Researcher: The target is the bacterial quinol monooxygenase YgiN: MKFIKSAFTILALIFLTYSCGVQNKMKTTTPRDEMLIRISEIKIEEQYLEEYIKILKYEAEASVRLEPGVISIYPMFQKENPTEIRILEIYADNEAYKAHLETPHFKEYKSSTLNMVESLKLIDMEAIDGETMSKIFKKLE

The starting minibinder is: DAGLTRRERLEAYARILEKAAEKREYGPEDREIAEYLVEVMNSPDASEADRELAREIREELMKAYAY

Modelled complex:
């Protein structure tokens, strides 16, 4: 009982502290300097790959459509190792990231796929040229 | 471990998942823990307090990572 509260508190504090630390590291006030950019590296159990991709595709589409603060959820897989998933995640700011974690479509994704994931690593990224991003995606229109 | 009570295992596993969240990594060992949490949540032999603890740890795990 005491340990439950400690475990929840510690996990929540670590998550919040990390988010605050990311914002403090960005010292400018421009909107693009507040973006959270991440590469998620996800290895999926071979037997679940087809189902996982269907679920991820749905969740990524829902996130981009329903959440103005989700600039990108762009899932990919390695061509030679398709169980190796990569997701380019871009959030407008830390508040958008926190809101994303609370959405029904993210929660459904997570609960449905937790048993399919062999390993996961979240790698924070910094844009080399944040001003070009909108031009790149406009070429697809 | 064979020498630990269910409560003690849950508490140890919560600490392991907490460290994984700090490193922003989730691997096969962490997955085995997540599967154990589900087993406890559904166990008729577990106390309600232990089932609730397992549920709470799992809910925090699902919130710890975006994807």
């Amino acid at each position: 009982m005491k340990f439950i509260k400690s475990a929840f508190t510690i996990l929540a504090l670590i998550f919040l502290t990390y988010s605050c630390g990311v914002q403090n590291k960005m010292k400018t006030t421009t909107p693009r300097d507040e973006m959270l950019i991440r590469i998620s590296e996800i290895k999926i159990e071979e037997q679940y790959l087809e189902e996982y991709i269907k679920i991820l595709k749905y969740e990524a589409e829902a996130s981009v459509r329903l959440e103005p603060g989700v600039i990108s959820i762009y899932p990919m897989f390695q061509k030679e190792n398709p169980t190796e998933i990569r997701i380019l995640e871009i959030y407008a700011d830390n508040e958008a990231y926190k809101a994303h974690l609370e959405t029904p479509h993210f929660k459904e994704y997570k609960s449905s796929t937790l048993n399919m994931v062999e390993s996961l690593k979240l790698i924070d990224m910094e844009a080399i040229d944040g001003e070009t991003m909108s031009k790149i995606f406009k070429k697809l229109e | 471990d064979a020498g630990l009570t269910r409560r003690e295992r849950l508490e140890a596993y919560a600490r392991i998942l907490e460290k994984a969240a700090e490193k922003r990594e989730y691997g096969p060992e962490d997955r085995e823990i997540a599967e154990y949490l589900v087993e406890v949540m559904n166990s008729p032999d577990a106390s309600e307090a232990d089932r609730e603890l397992a549920r709470e740890i799992r809910e925090e795990l699902m919130k710890a990572y975006a994807y």

Modeller: Every structure and outcome here is a computed prediction, and none has been measured.

Researcher: What does Y26A do in the binder's loop?

Modeller: It ranks lower. Y26 lies against target L114, V117 and L120, with a backbone hydrogen bond to L120. Alanine leaves no reliable pose, suggesting that the backbone pairing needs the ring's support.

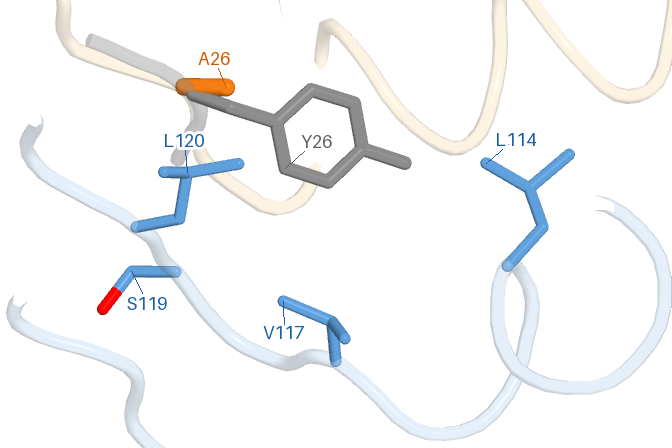
Y26A near target L114, V117 and L120, with the old side chain gray, the new one orange and target residues blue. Here and below, any dashes link polar atoms that lie close in one sampled model; the text goes by what most predictions agree on, which may be fewer bonds.

Researcher: And E11F+E18I+Y67I?

Modeller: This is predicted to be harmful, and the binder's placement becomes uncertain. E11 and E18, in its first helix, have no stable contacts to lose. The terminal Y67, however, fills a pocket including target L56, I73, I87 and Y109 and hydrogen-bonds to E59 and H100. Its loss is the likeliest cause, though the trial doesn't isolate it.

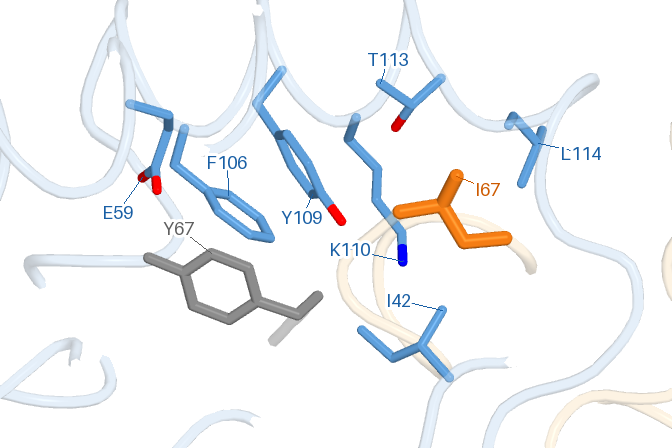
Y67I laid onto the template's pose, near target E59, F106 and Y109.

Researcher: What about L17I+E22M+Y65D?

Modeller: It ranks lower, with no dependable pose. The two first-helix positions make no lasting contacts in the template, whereas Y65, in the binder's tail, rests on target L120 and L122. A charged aspartate probably suits those leucines poorly, but the other mutations may contribute.

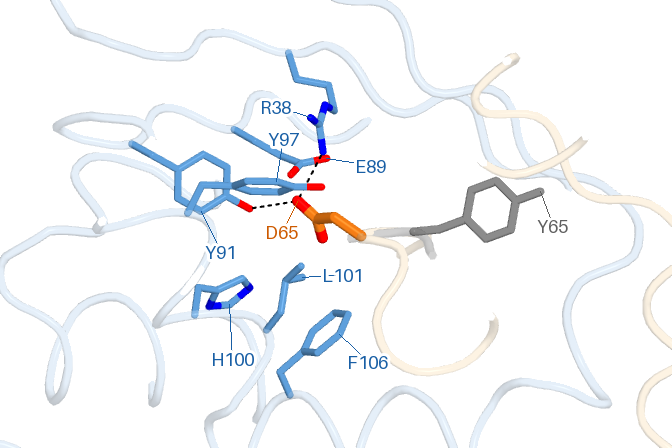
Y65D with target R38, E89, Y97 and H100.

Researcher: How does Y65F fare?

Modeller: It ranks higher and becomes the template. Phenylalanine keeps the packing on target L120 and L122, and its backbone gains a hydrogen bond to target K110. A ring without a hydroxyl may settle more easily on this nonpolar patch.

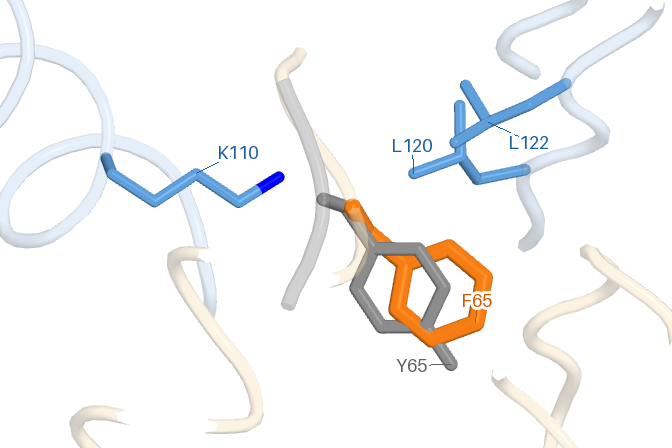
Y65F beside target K110, L120 and L122.

Researcher: What happens with Y26I?

Modeller: The design ranks far lower. Tyrosine packs against target V117 and L120, while the isoleucine variant cannot be placed with confidence. Hydrophobicity alone seems insufficient here.

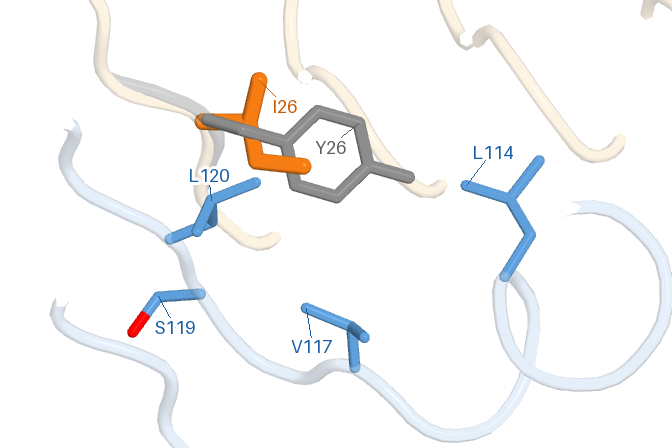
Y26I overlaid on the template's pose, near target L114, V117 and L120.

Researcher: And G27N, next along the loop?

Modeller: It is predicted to be helpful and is carried forward. Both residues only graze target E118 and S119. Elsewhere, binder I57 gains contact with target F3, and binder Y67 loses target F106. These contacts don't clearly explain the gain.

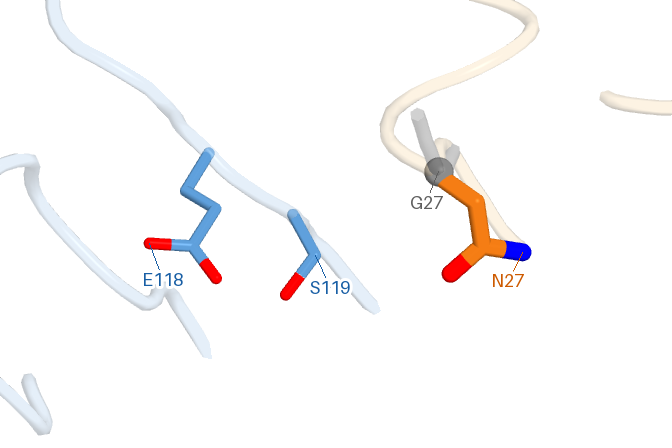
G27N near target E118 and S119, with the old binder laid onto the new pose.

Researcher: What does R31N+A34L+A64F do?

Modeller: It ranks much lower, and the binder docks differently. R31, in the second helix, forms a salt bridge with target E45 and bonds to the backbone of N115; asparagine instead meets target K121 and L122. Position 34 goes from brushing target L114 to packing against L120, while position 64, in the third helix, leaves target F3 and only skims K110. No single mutation can be blamed.

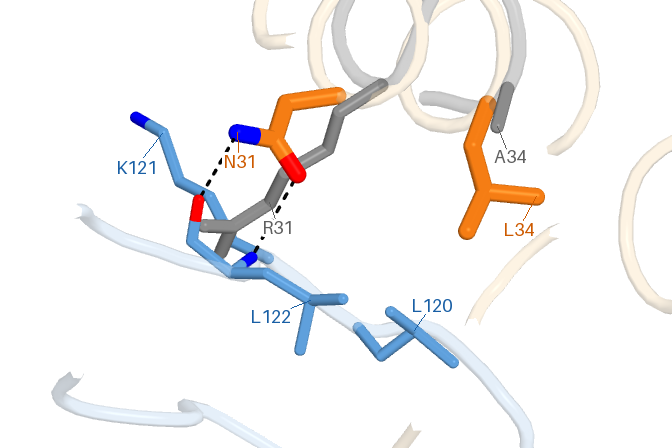
R31N and A34L near target L120, K121 and L122, with the old binder laid onto the new pose.

Researcher: How about R24L+E60W+Y67R?

Modeller: That is predicted to be harmful. In the loop, L24 keeps the backbone bond to target L122 but loses the salt bridge to D124. In the third helix, W60 gives up contact with target K2 and F3. R67 pairs with target E59 and E89 but loses L56, I73, H100 and Y109, and the pose shifts. The new salt bridges apparently don't offset the combined losses.

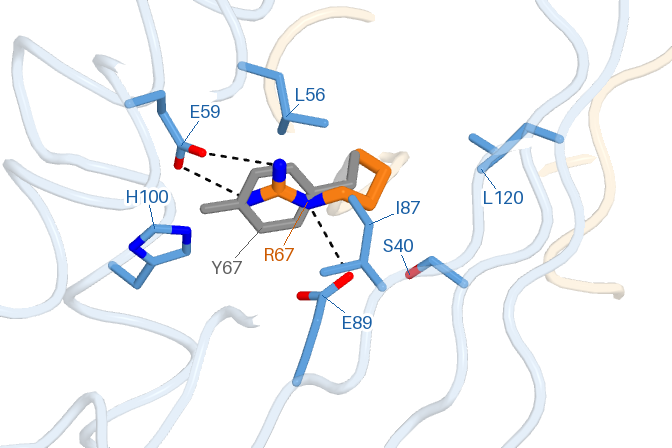
Y67R among target S40, E59, I87 and E89.

Researcher: And F65Y?

Modeller: Restoring tyrosine ranks lower. The ring still covers target L120 and L122, but the backbone bond to K110 disappears, mirroring the earlier trial.

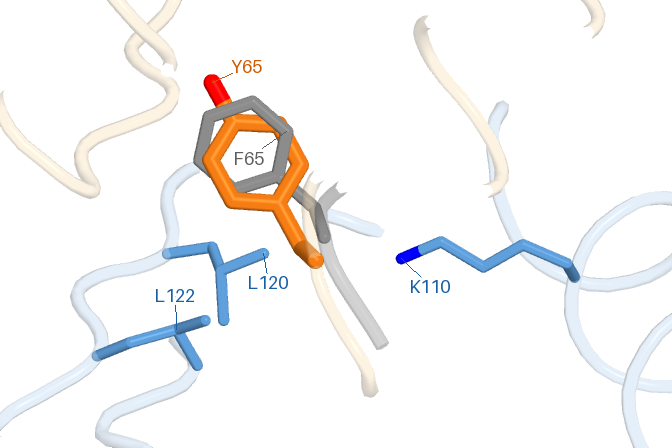
F65Y beside target K110, L120 and L122.

Researcher: What of E56D, in the third helix?

Modeller: It is predicted to be harmless, ranking about the same, so the template stays. Neither acid holds a contact with the target, which may explain the tolerance, although packing elsewhere changes, including losses at target F3.

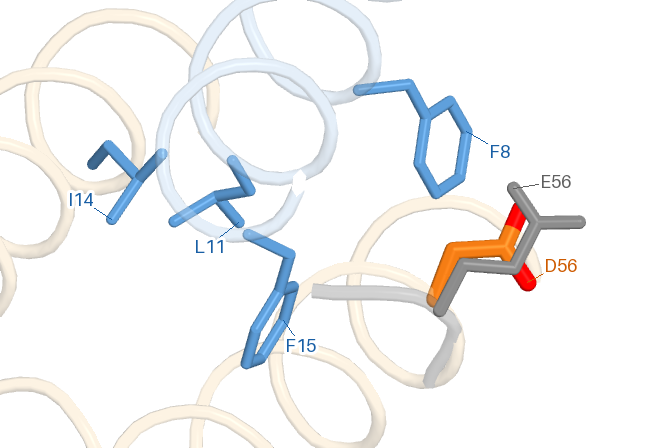
E56D with target F8, L11, I14 and F15.

Researcher: What does R31K do?

Modeller: It ranks higher and joins the template. Lysine keeps the salt bridge to target E45 and the bond to the N115 backbone, and adds one to the V117 backbone. Its compact charged tip may fit between these groups better than arginine's broad one. Some packing on target F3 is lost despite the gain.

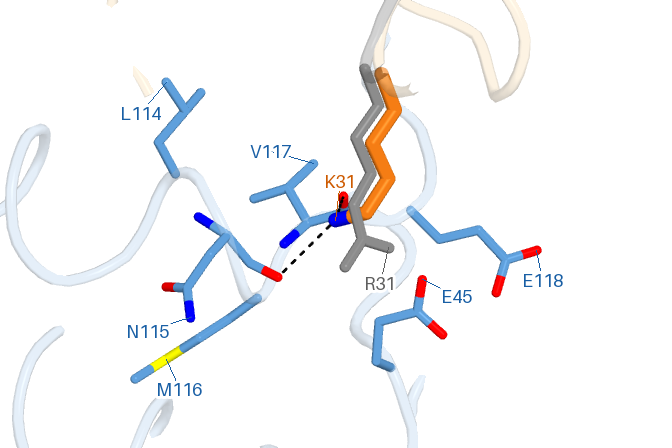
R31K near target E45, N115 and V117.

Researcher: And R24G?

Modeller: On this template it is predicted to be very harmful. Arginine lies against target L122, pairs with its backbone and forms a salt bridge with D124, though it sits near the like-charged target R38. With glycine, no trustworthy pose emerges, so the cause is uncertain.

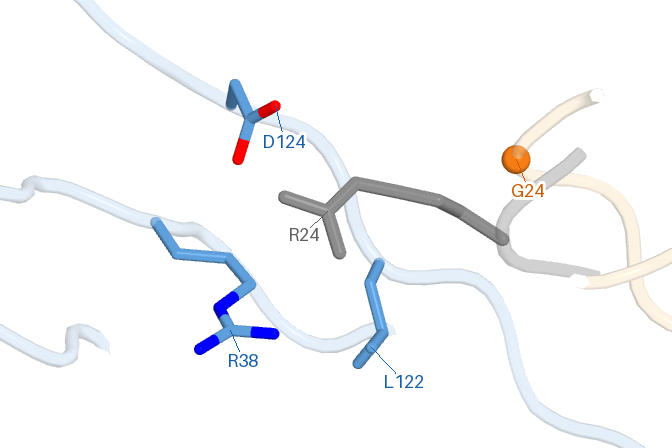
R24G laid onto the template's pose, near target R38, L122 and D124.

Researcher: How does Y67H fare?

Modeller: It ranks far lower. Histidine still hydrogen-bonds to target E59, but loses L56, H100 and F106, along with the bonds from its backbone to Y109 and K110. The smaller, more polar ring seems a poor match for the pocket.

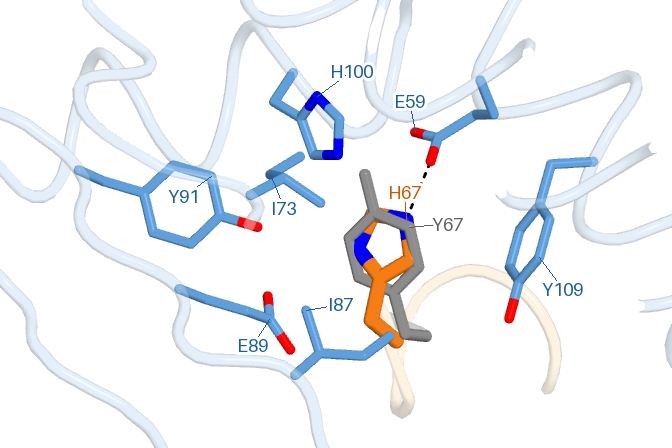
Y67H among target E59, I73, I87 and Y109.

Researcher: And Y67G?

Modeller: This ranks lower. Only a bond from its backbone to target Y109 survives, while binder A66 gains one to target R38. Emptying the pocket is the probable cost, but the contacts don't explain why glycine suffers less than histidine.

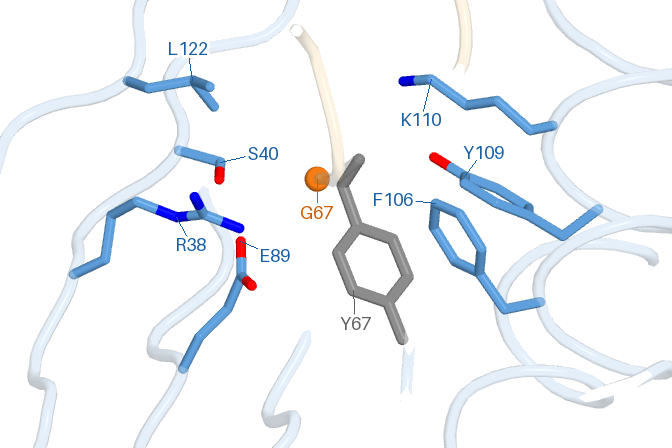
Y67G with target R38, E89 and Y109.

Researcher: What about Y67F?

Modeller: It is predicted to be harmful. Phenylalanine retains most of the packing but has no hydroxyl for target E59 and H100, and the bonds to Y109 and K110 also go. Unlike binder position 65, this one appears to need both ring and hydroxyl.

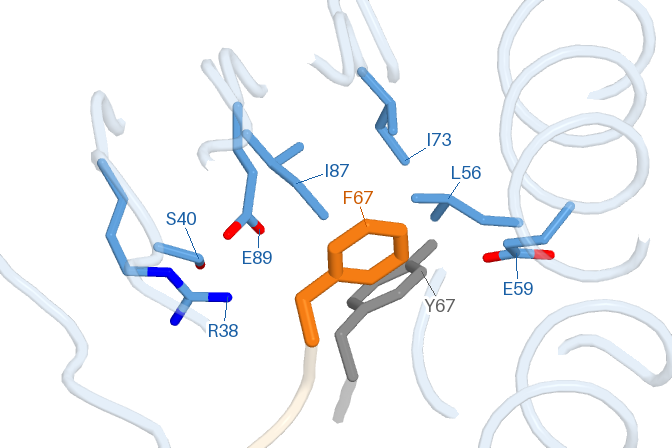
Y67F among target L56, E59, I73 and I87.

Researcher: What happens with Y26V?

Modeller: The variant ranks much lower and has no convincing pose. Like isoleucine, valine branches close to the backbone and probably cannot replace a broad ring against target V117 and L120. Alanine lacks that surface too.

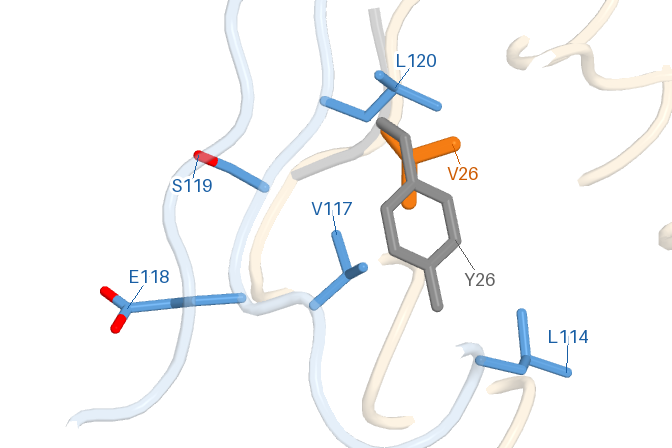
Y26V overlaid on the template's pose, near target L114, V117 and L120.

Researcher: And E22D+R24G+Y67H?

Modeller: Together they rank lower. Position 22 still has no stable contact, and G24 keeps only the backbone bond to target L122. H67 bonds to target E59 and E89 but loses L56, H100 and F106, and binder K63 loses its salt bridge to target E102. Why the drop is smaller than for R24G or Y67H alone is unclear.

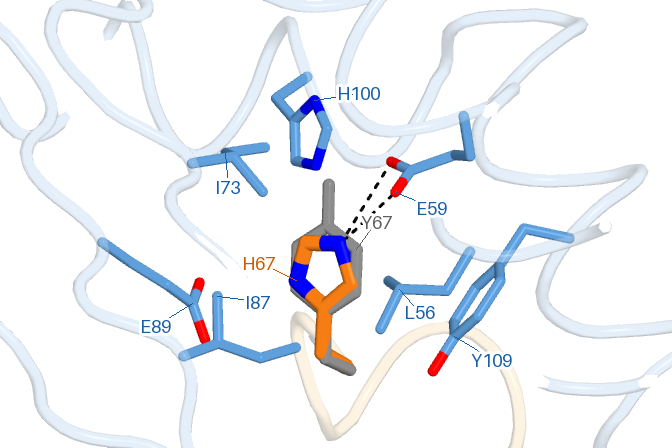
Y67H among target E59, E89, H100 and Y109.

Researcher: What does R24G+N27G+D30E do?

Modeller: It ranks higher and becomes the template. G24 keeps the backbone bond to target L122, G27 only brushes target E118 and S119, and position 30, in the second helix, has no lasting contact either way. Binder Y26 and L61 gain packing on target L114, as does binder L53 on target I4. Binder E25 loses its salt bridge to target K121, and binder F65 leaves target L122. Since R24G alone ranks far lower, its effect seems to depend on its neighbours, and no one mutation earns the credit.

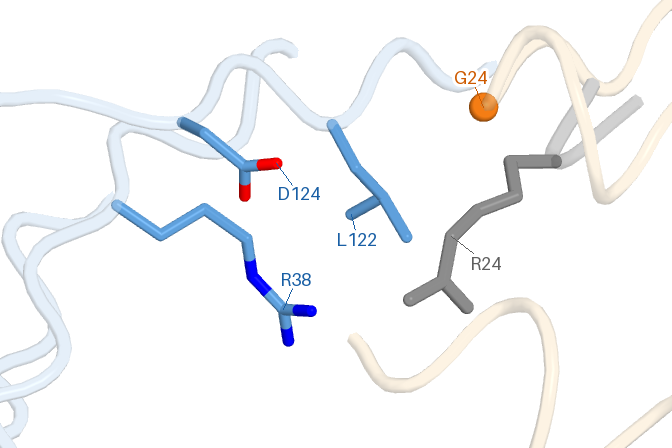
R24G near target R38, L122 and D124.

Researcher: Which design is best overall?

Modeller: That last template, which carries R24G+D30E+R31K+Y65F relative to the start, ranks far higher than the starting design and has a confidently predicted interface: DAGLTRRERLEAYARILEKAAEKGEYGPEEKEIAEYLVEVMNSPDASEADRELAREIREELMKAFAY

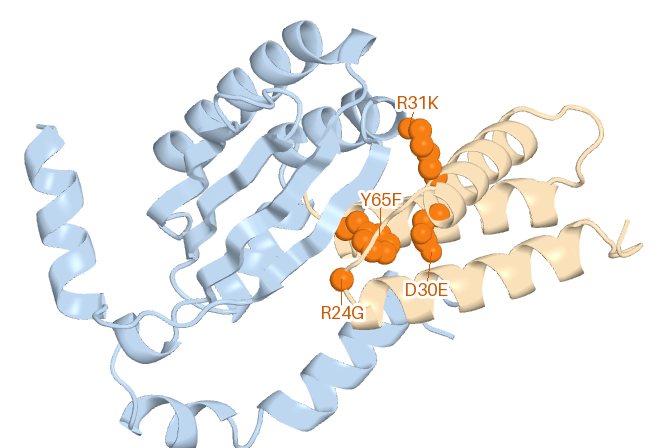
The final complex, with the target pale blue, the binder pale orange and side chains that differ from the start as orange spheres.

Researcher: What does this target want from a binder?

Modeller: The predictions favor tyrosine at binder position 67, filling the pocket and bonding to target E59 and H100. They also favor tyrosine at 26 against target L114, V117 and L120, phenylalanine at 65 on target L120, and lysine at 31 between target E45 and the backbone of N115 and V117. Binder positions 24 and 26 pair through their backbones with target L122 and L120.

They disfavor small or branched aliphatic residues at 26, a hydroxyl at 65 and every replacement tried at 67. Glycine at 24 is favored only alongside G27 and E30, so that loop is best judged as a unit.